# Antibody substitutions against GDP-mannose 4,6-dehydratase

The target was GDP-mannose 4,6-dehydratase from a Chloroflexota bacterium, possibly a single domain of it.

Target sequence: MTEKFLVTGGAGFTGSHLCEKLVHNGHHVVAIDDLSTGRLENIQHLRPLPNFQFVRETITNLQVLDHLTSEADIVVHR

Starting antibody Fv: VH: EVQLQESGPSLVKPSQTLSLTCSVTGDFAYIYPWSWIRKFPGNKLEYMGYIDQEYEAYYHPSLKSRISITRDTSKNQHYLQLSSVTTEDTATYYCANLLLEYWGEGTLVTVSA VL: DIVLTQSPATLSVTPGDSVSLSCRASQSISNFLHWYQQKSHESPRLLIKYASTLVSGIPSRFSGSGSGTDFTLSINSVETEDFGMYFCQQSYEYPLTFGGGTKLEIK

Here is the predicted structure of the unmutated complex.
Amino acid sequence: MTEKFLVTGGAGFTGSHLCEKLVHNGHHVVAIDDLSTGRLENIQHLRPLPNFQFVRETITNLQVLDHLTSEADIVVHR
Amino acid sequence: EVQLQESGPSLVKPSQTLSLTCSVTGDFAYIYPWSWIRKFPGNKLEYMGYIDQEYEAYYHPSLKSRISITRDTSKNQHYLQLSSVTTEDTATYYCANLLLEYWGEGTLVTVSA
Amino acid sequence: DIVLTQSPATLSVTPGDSVSLSCRASQSISNFLHWYQQKSHESPRLLIKYASTLVSGIPSRFSGSGSGTDFTLSINSVETEDFGMYFCQQSYEYPLTFGGGTKLEIK
């Protein structure tokens, strides 16, 4: 069953590996990361995949975070 | 709720550049990638490409030499340019979100001399 | 590119009939197959996502099944508003591709 995941810190080391696993297991993944410590290089290979989306935004932007959370089935904080 | 609307000329001459604008409404339009699709006479649909929120575009390989997709986040708009058009480019052009859940109304572009 | 082959090309039915539309992929696409309806002079409307998930607001007479290479859209008791074109579309890899469509028409 395909689930929609929101992964905070999804461009970080551990977050990006989680995103990769979820995408390859047939899930839709939205990664949110402001790239303060995360690196775009960690997810670059995922960006051309149709079931992966990256949102460059801080999790302190509660309007965006609440919006993305409302669209997700599962939220994973990293 | 996201709404999309295509705009641009409905008639383009061969060898010219087709230019279309997609206007998006919604508070969070800027965080999403946006796609262009076209439907040819005879009901054939072709995915043309998308532009992501980091301004990186991805194109259908058959169009790569002629297509440009760009965006202006401050206007909530994204743009399609298709150069060197022929009558084979006559189609209804749609904009949509990345996974094609929300579509604009579409705009017919006819390429003729 | 991943080729999606839809059959039949045209399906003529009477309202109240139940029908199945086929989509076959040129390679395994897991469950990354989506179904759209397009009526004349309208934009495509997403019906089923990920092979079998009914989109919110779509009538329950629509259902999807399949995985890998063989997929089916089923309409239980066709209604008059259901006539039009039906397309499958894959999101396994770019470029996203569509099937050639099935026209559902009144007998």
């Amino acid at each position: 069953m395909t689930e929609k995941f929101l992964v905070t810190g999804g461009a970080g080391f551990t977050g990006s590996h989680l995103c990769e696993k979820l995408v390859h297991n047939g899930h839709h993944v939205v990664a949110i990361d402001d790239l303060s410590t995360g690196r775009l290089e960690n997810i670059q290979h995922l960006r051309p995949l149709p079931n992966f989306q990256f949102v460059r935004e801080t999790i302190t932007n509660l309007q965006v975070l609440d919006h993305l959370t409302s669209e997700a089935d599962i939220v994973v904080h990293r | 709720e996201v709404q999309l609307q295509e705009s641009g000329p409905s008639l383009v001459k061969p060898s010219q550049t087709l230019s279309l604008t997609c206007s998006v409404t919604g508070d969070f339009a800027y965080i999403y990638p946006w796609s262009w699709i076209r439907k040819f006479p005879g009901n054939k649909l072709e995915y043309m490409g998308y532009i992501d929120q980091e301004y990186e575009a991805y194109y259908h390989p058959s169009l790569k030499s002629r297509i440009s997709i760009t965006r202006d986040t401050s206007k909530n708009q994204h743009y399609l340019q298709l150069s060197s058009v022929t009558t084979e480019d006559t189609a209804t052009y749609y904009c949509a979100n990345l996974l094609l859940e929300y579509w604009g109304e579409g705009t017919l572009v006819t390429v003729s001399a | 590119d991943i080729v999606l082959t839809q059959s039949p090309a045209t399906l003529s039915v009477t309202p109240g009939d139940s029908v199945s539309l086929s989509c076959r992929a040129s390679q395994s696409i897991s469950n990354f197959l989506h179904w759209y309806q397009q009526k004349s002079h309208e934009s495509p409307r997403l019906l089923i996502k990920y092979a079998s998930t009914l989109v919110s607001g779509i009538p329950s007479r629509f259902s999807g099944s399949g995985s890998g290479t063989d997929f089916t859209l089923s309409i239980n008791s066709v209604e008059t508003e259901d006539f039009g074109m039906y397309f499958c579309q894959q999101s396994y890899e770019y470029p996203l591709t569509f099937g050639g469509g099935t026209k559902l028409e009144i007998k």

All structures and outcomes here were predicted by computer, and none was measured in a binding experiment.

## The heavy-chain CDR-H1 and CDR-H2 loops

The first mutant, heavy F28D (numbering is sequential along each chain), underperformed the starting design in silico. In CDR-H1, Phe28 had rested against the target's helical residues Gln63, Val64 and His67. Aspartate still reached all of them and formed hydrogen bonds with Gln63 and His67, but these apparently could not make up for a broad aromatic surface. The starting design remained the baseline.

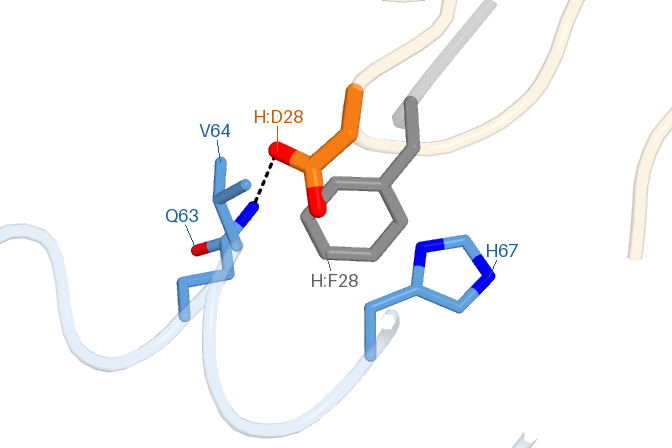
Heavy F28D beside target Gln63, Val64 and His67, with the old side chain in gray, the new one in orange and the target's residues in blue. These views use one predicted model apiece and draw its polar contacts as dashes; the description keeps to bonds found in a majority of the models.

Heavy Y58W scored about level with the baseline and was not kept. Tyr58, in CDR-H2, had lain against the target's Pro48, whereas the larger tryptophan found no lasting partner. That contact seemed to contribute little in this design.

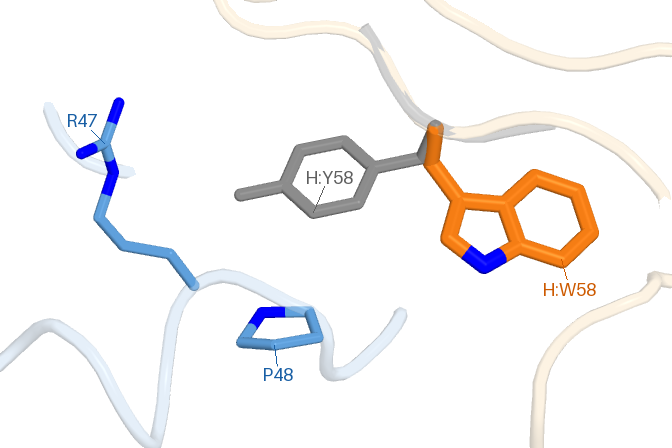
Heavy Y58W with target Arg47 and Pro48.

The mutant combining heavy E54L with light Y94A was superior by the score and became the baseline. Heavy Glu54 had touched the target's Arg47, Phe54 and Arg56, forming a salt bridge with the last. Leucine gave up the bridge but touched the same residues and also reached Leu40. A nonpolar side chain plausibly suited this patch, since even arginine offers a hydrocarbon stem to lean on. In CDR-L3, alanine gave up the contacts of light Tyr94 with the target's Pro48, Leu49 and Pro50. Meanwhile, heavy Gln53 moved its hydrogen bond from the backbone of target Phe54 to that of Arg56. Neither substitution was tested alone, so the gain belonged to the pair.

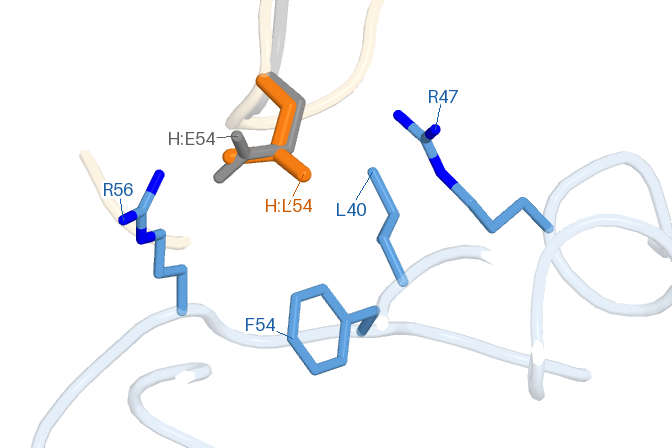
Heavy E54L with target Leu40, Arg47, Phe54 and Arg56.

## Around the target's Pro50 loop and adjoining strand

With heavy L98K, the antibody was predicted to bind more tightly than the baseline. Leu98, in CDR-H3, had only grazed the target's Pro50 and Phe52. Lysine lay against Pro50 and formed hydrogen bonds with the backbone of Leu49 and Phe52. Its long stem and terminal amino group probably explained the gain, because an amino group can donate to backbone carbonyl oxygens and a leucine side chain cannot. This mutant became the baseline.

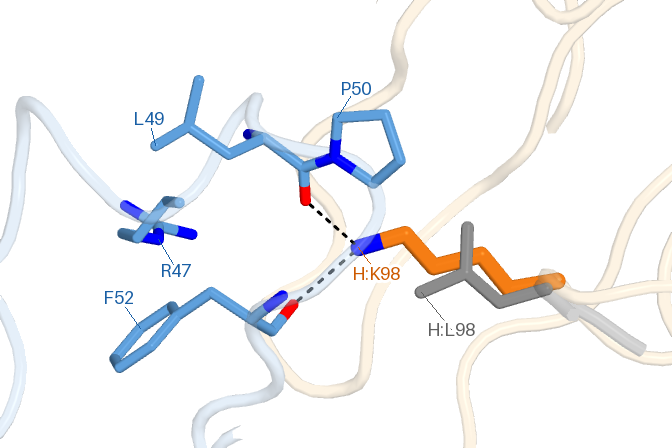
Heavy L98K with target Arg47, Leu49, Pro50 and Phe52.

Heavy Q53D proved inferior by the score and was discarded. In CDR-H2, Gln53 had both hydrogen-bonded to the backbone of target Arg56 and nestled against that residue. The shorter aspartate kept a backbone hydrogen bond but lost the close fit, and it formed no salt bridge. A negative charge beside an arginine was apparently worth less here than glutamine's reach.

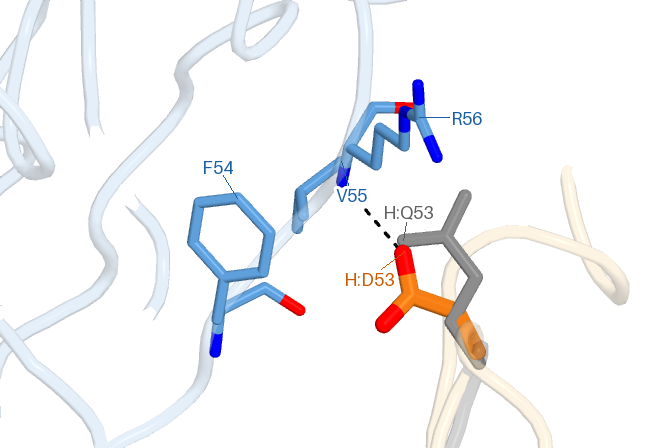
Heavy Q53D with target Phe54, Val55 and Arg56.

Heavy L99I made no appreciable difference in silico, so the baseline stood. Leu99, in CDR-H3, had only brushed the target's His28 and Pro50. Isoleucine sat more firmly against His28, but that contact brought no evident benefit.

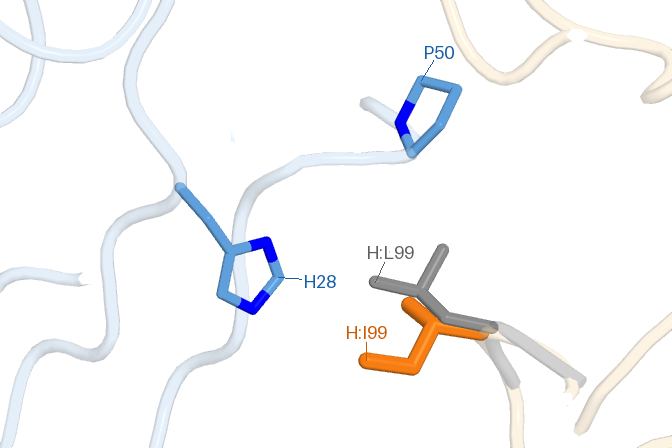
Heavy L99I with target His28 and Pro50.

Light F32T together with light L96S was predicted to bind far more weakly, and both were dropped. Phe32 in CDR-L1 had covered the target's Gly26 and Asn51, while Leu96 in CDR-L3 had met Pro50. Neither small polar replacement held a contact, and the backbone of light Ser91 lost its hydrogen bond to target Asn51. Stripping nonpolar surface from both sites probably loosened the light chain's hold, although this mutant could not show which loss mattered more.

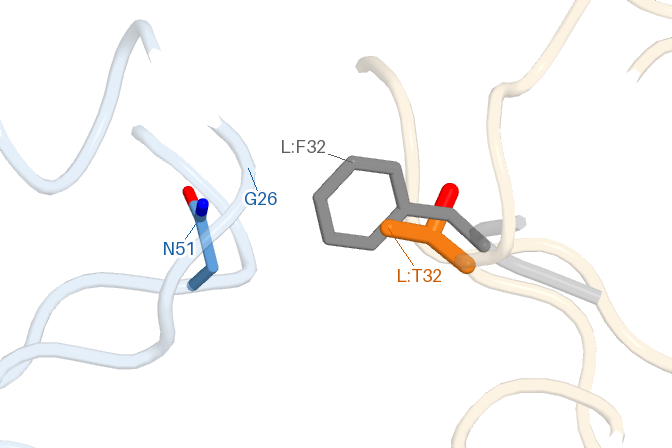
Light F32T with target Gly26 and Asn51.

The pairing of heavy L99Q and light A94L underperformed the baseline and was set aside. Both new side chains made firmer contacts, heavy Gln99 with the target's His28 and light Leu94 with Pro48 and Pro50. Heavy Glu56 also gained a salt bridge to target Arg47. However, heavy Tyr58 came away from Arg47 and Pro48, and heavy Lys98 no longer lay against Pro50. The new contacts may have come at the expense of a better arrangement around this loop.

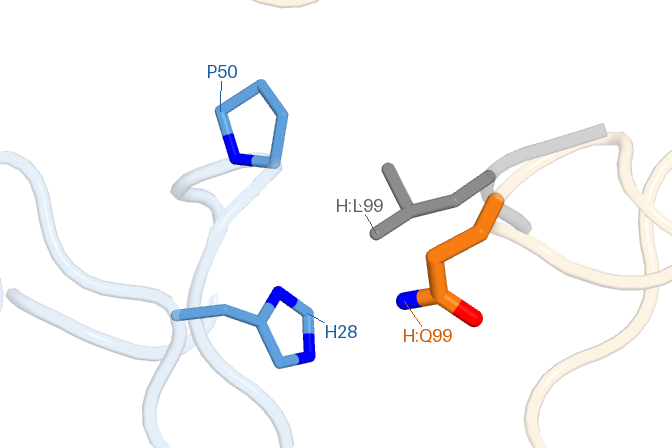
Heavy L99Q with target His28 and Pro50.

## CDR-H1 and the light-chain side of the interface

Predicted binding weakened with heavy I31A, which was not retained. Ile31, in CDR-H1, had reached Val55 on a target strand and Leu68 on a helix. Alanine preserved the hydrogen bond from its own backbone to target Gln53 but touched neither nonpolar residue. A methyl group seemed too small for this hydrophobic patch.

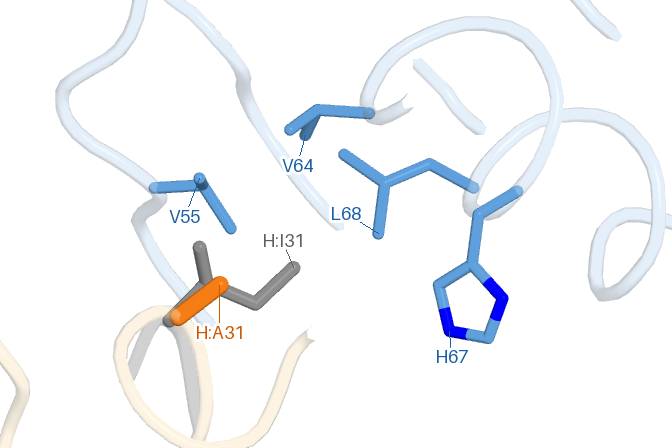
Heavy I31A with target Val55, Val64, His67 and Leu68.

Light F32N was roughly equal to the baseline by the score and did not replace it. Asparagine lost the ring's contacts with the target's Gly26 and Asn51, and the hydrogen bond between light Ser91 and Asn51 disappeared too. These interactions therefore looked dispensable. That cast suspicion on L96S in the earlier light-chain pair, though threonine at position 32, or the combination itself, could still have been responsible.

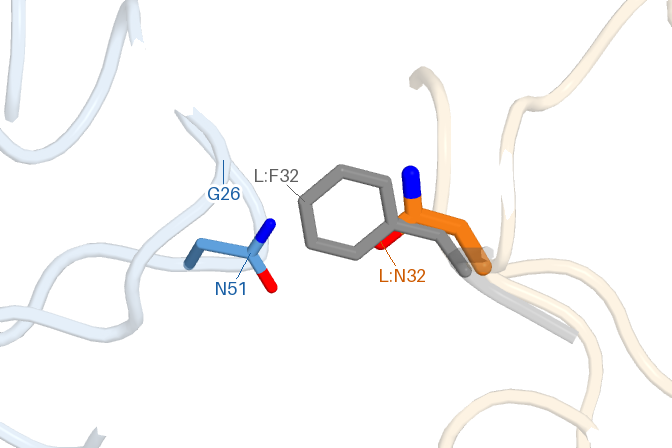
Light F32N with target Gly26 and Asn51.

A mutant carrying heavy K98N and light S91Y underperformed by a wide margin and was rejected. The shorter asparagine lost lysine's hydrogen bonds to the backbone of target Leu49 and Phe52 and only skimmed Pro50. In CDR-L3, tyrosine leaned against target Asn51, but the backbone hydrogen bond made by Ser91 was gone. Given the earlier gain from lysine, its removal was a likely contributor, although the bulky tyrosine may also have hurt.

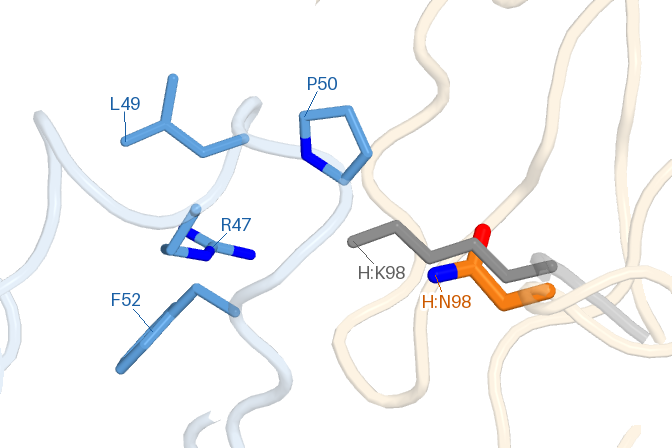
Heavy K98N with target Arg47, Leu49, Pro50 and Phe52.

Heavy E56I with light A94Y was inferior to the baseline by the score, and neither was carried forward. Heavy position 56, in CDR-H2, made only glancing contact with target Arg47 as either residue. The restored light Tyr94 again met Pro48 and Pro50, but heavy Tyr50 and Tyr58 lost their hold on Arg47, and heavy Ile31 lost its hydrogen bond to target Gln53. As with leucine at light position 94, added bulk coincided with disturbed heavy-chain contacts. Crowding was a possible cause, but both mutants carried a second substitution.

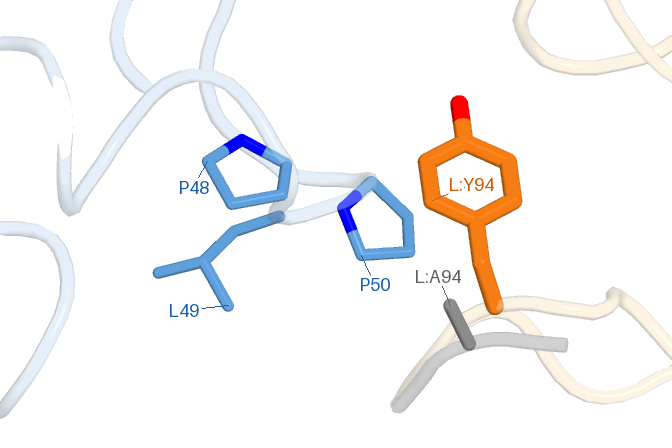
Light A94Y with target Pro48, Leu49 and Pro50.

The light Y50R mutant was predicted to bind more weakly, leaving the baseline unchanged. In CDR-L2, tyrosine and arginine both touched the target's Thr2. Light Ser91 lost its hydrogen bond to target Asn51, but that had also happened with F32N at no clear cost. The contacts therefore did not explain the decline.

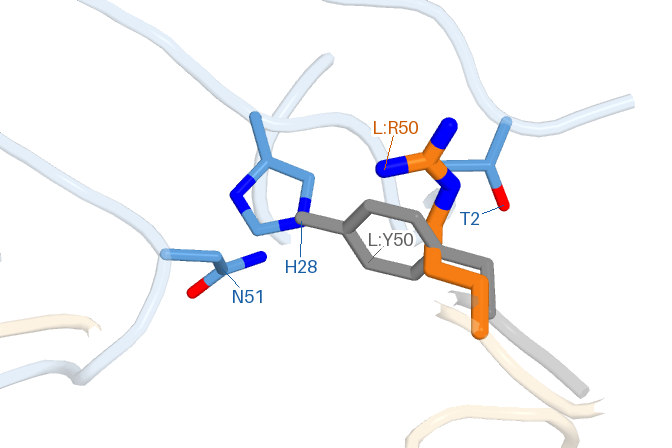
Light Y50R with target Thr2, His28 and Asn51.

Combining heavy I31T and heavy K98S gave a far inferior score, and the pair was dropped. Threonine kept the contact with target Val55 and the backbone hydrogen bond to target Gln53, but fell short of Leu68. Serine touched the target's Pro50 and bonded to its backbone, yet could not reproduce lysine's bonds to Leu49 and Phe52. Heavy Tyr32 also lost its close fit against target His67. The shortened side chain at 98 was again a plausible cause, as was a hydroxyl group in the nonpolar patch at 31.

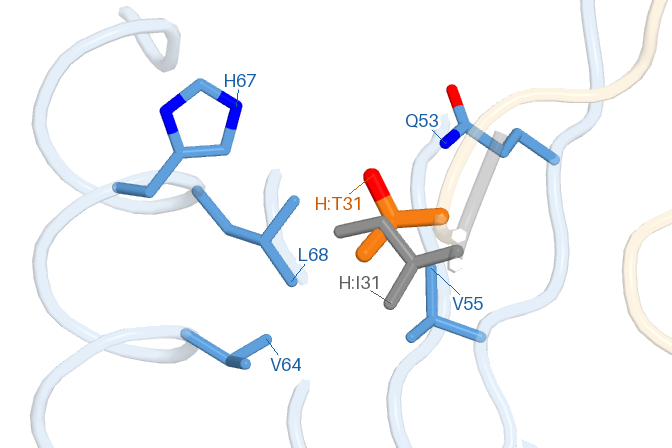
Heavy I31T with target Gln53, Val55, Val64, His67 and Leu68.

Heavy I31V performed much like the baseline in silico, and isoleucine was retained. Valine lost the target's Leu68 but kept Val55 and the backbone hydrogen bond to target Gln53. Set beside the alanine mutant, this suggested that a branched nonpolar side chain reaching Val55 was sufficient. It also meant that losing Leu68 was unlikely, by itself, to explain the large drop with I31T and K98S.

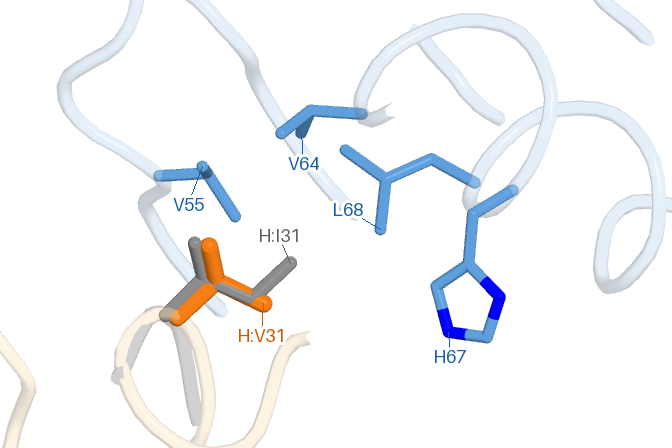
Heavy I31V with target Val55, Val64, His67 and Leu68.

## Aromatic side chains across the interface

Predicted binding hardly moved with heavy Y50E, which was not adopted. Tyr50, in CDR-H2, had formed a hydrogen bond with the backbone of target Arg47. Glutamate made no persistent contact, not even a salt bridge to that arginine, so the tyrosine's bond appeared to be expendable.

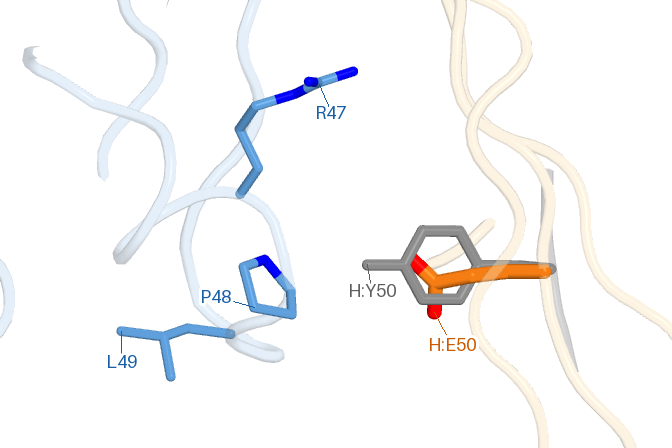
Heavy Y50E with target Arg47, Pro48 and Leu49.

Light F32M neither outperformed nor underperformed the baseline to any clear degree, and phenylalanine stayed. Methionine still touched the target's Gly26 but not Asn51, and the light Ser91 hydrogen bond was lost again. With both asparagine and methionine tolerated, this position did not seem to need a ring.

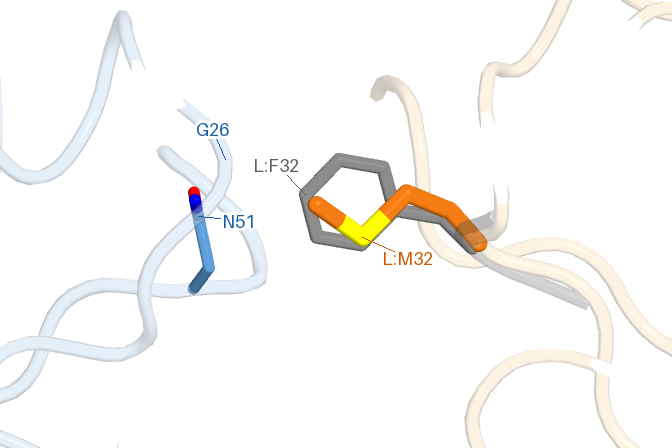
Light F32M with target Gly26 and Asn51.

Heavy F28G underperformed in silico and was discarded. Lacking a side chain, glycine lost the contacts with the target's Gln63, Val64 and His67, and it may also have made CDR-H1 more flexible. Heavy Ile31 picked up Val64, but this evidently did not compensate. Like the aspartate mutant, it suggested that this helix face favored a large nonpolar partner.

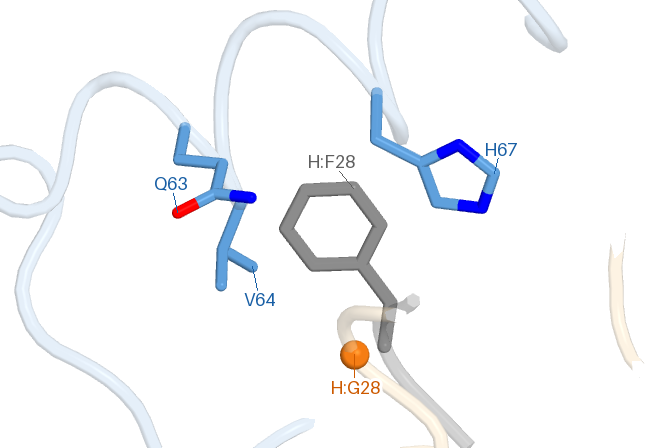
Heavy F28G with target Gln63, Val64 and His67.

## The interface as a whole

The best design carried heavy E54L, heavy L98K and light Y94A. It was far superior to the starting design by the score, and its interface was predicted with confidence.

Final sequence: VH: EVQLQESGPSLVKPSQTLSLTCSVTGDFAYIYPWSWIRKFPGNKLEYMGYIDQLYEAYYHPSLKSRISITRDTSKNQHYLQLSSVTTEDTATYYCANKLLEYWGEGTLVTVSA VL: DIVLTQSPATLSVTPGDSVSLSCRASQSISNFLHWYQQKSHESPRLLIKYASTLVSGIPSRFSGSGSGTDFTLSINSVETEDFGMYFCQQSYEAPLTFGGGTKLEIK

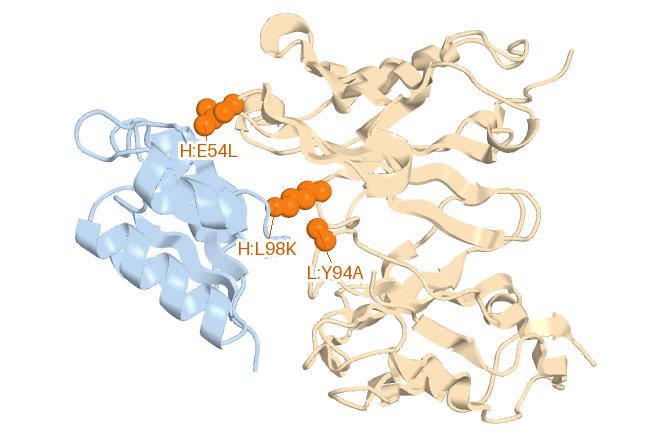
The whole final complex, with the target in pale blue, the antibody in pale orange and the side chains that differ from the start as orange spheres.

The predictions most clearly favored four features of the heavy chain. Position 98 did best with lysine, long enough to lie along the target's Pro50 and bond to the backbone of Leu49 and Phe52. Position 28 preferred an aromatic ring against Gln63, Val64 and His67. Position 31 called for a branched hydrophobic residue, isoleucine or valine, against Val55, and position 53 preferred glutamine to aspartate beside Arg56.

Heavy Leu54, against the target's Leu40, Phe54 and Arg56, was favored together with a small alanine at light 94, though their contributions were never separated. Light Tyr50 was preferred to arginine, and light Leu96 against Pro50 looked worth keeping on indirect evidence. The best model also held heavy Tyr30 hydrogen-bonded to target Glu57, heavy Tyr32 to His67 and Glu71, and light Asn31 to Thr2, with a salt bridge from heavy Asp52 to Arg47. None of these was tested by substitution.

Heavy positions 50, 58 and 99 and light position 32 tolerated the single substitutions tried. The predictions argued against shrinking heavy 28 or 98, cutting heavy 31 down to alanine, placing aspartate at heavy 28 or 53, and making light 32 and 96 small and polar together. Less certainly, they also disfavored bulk at light 94.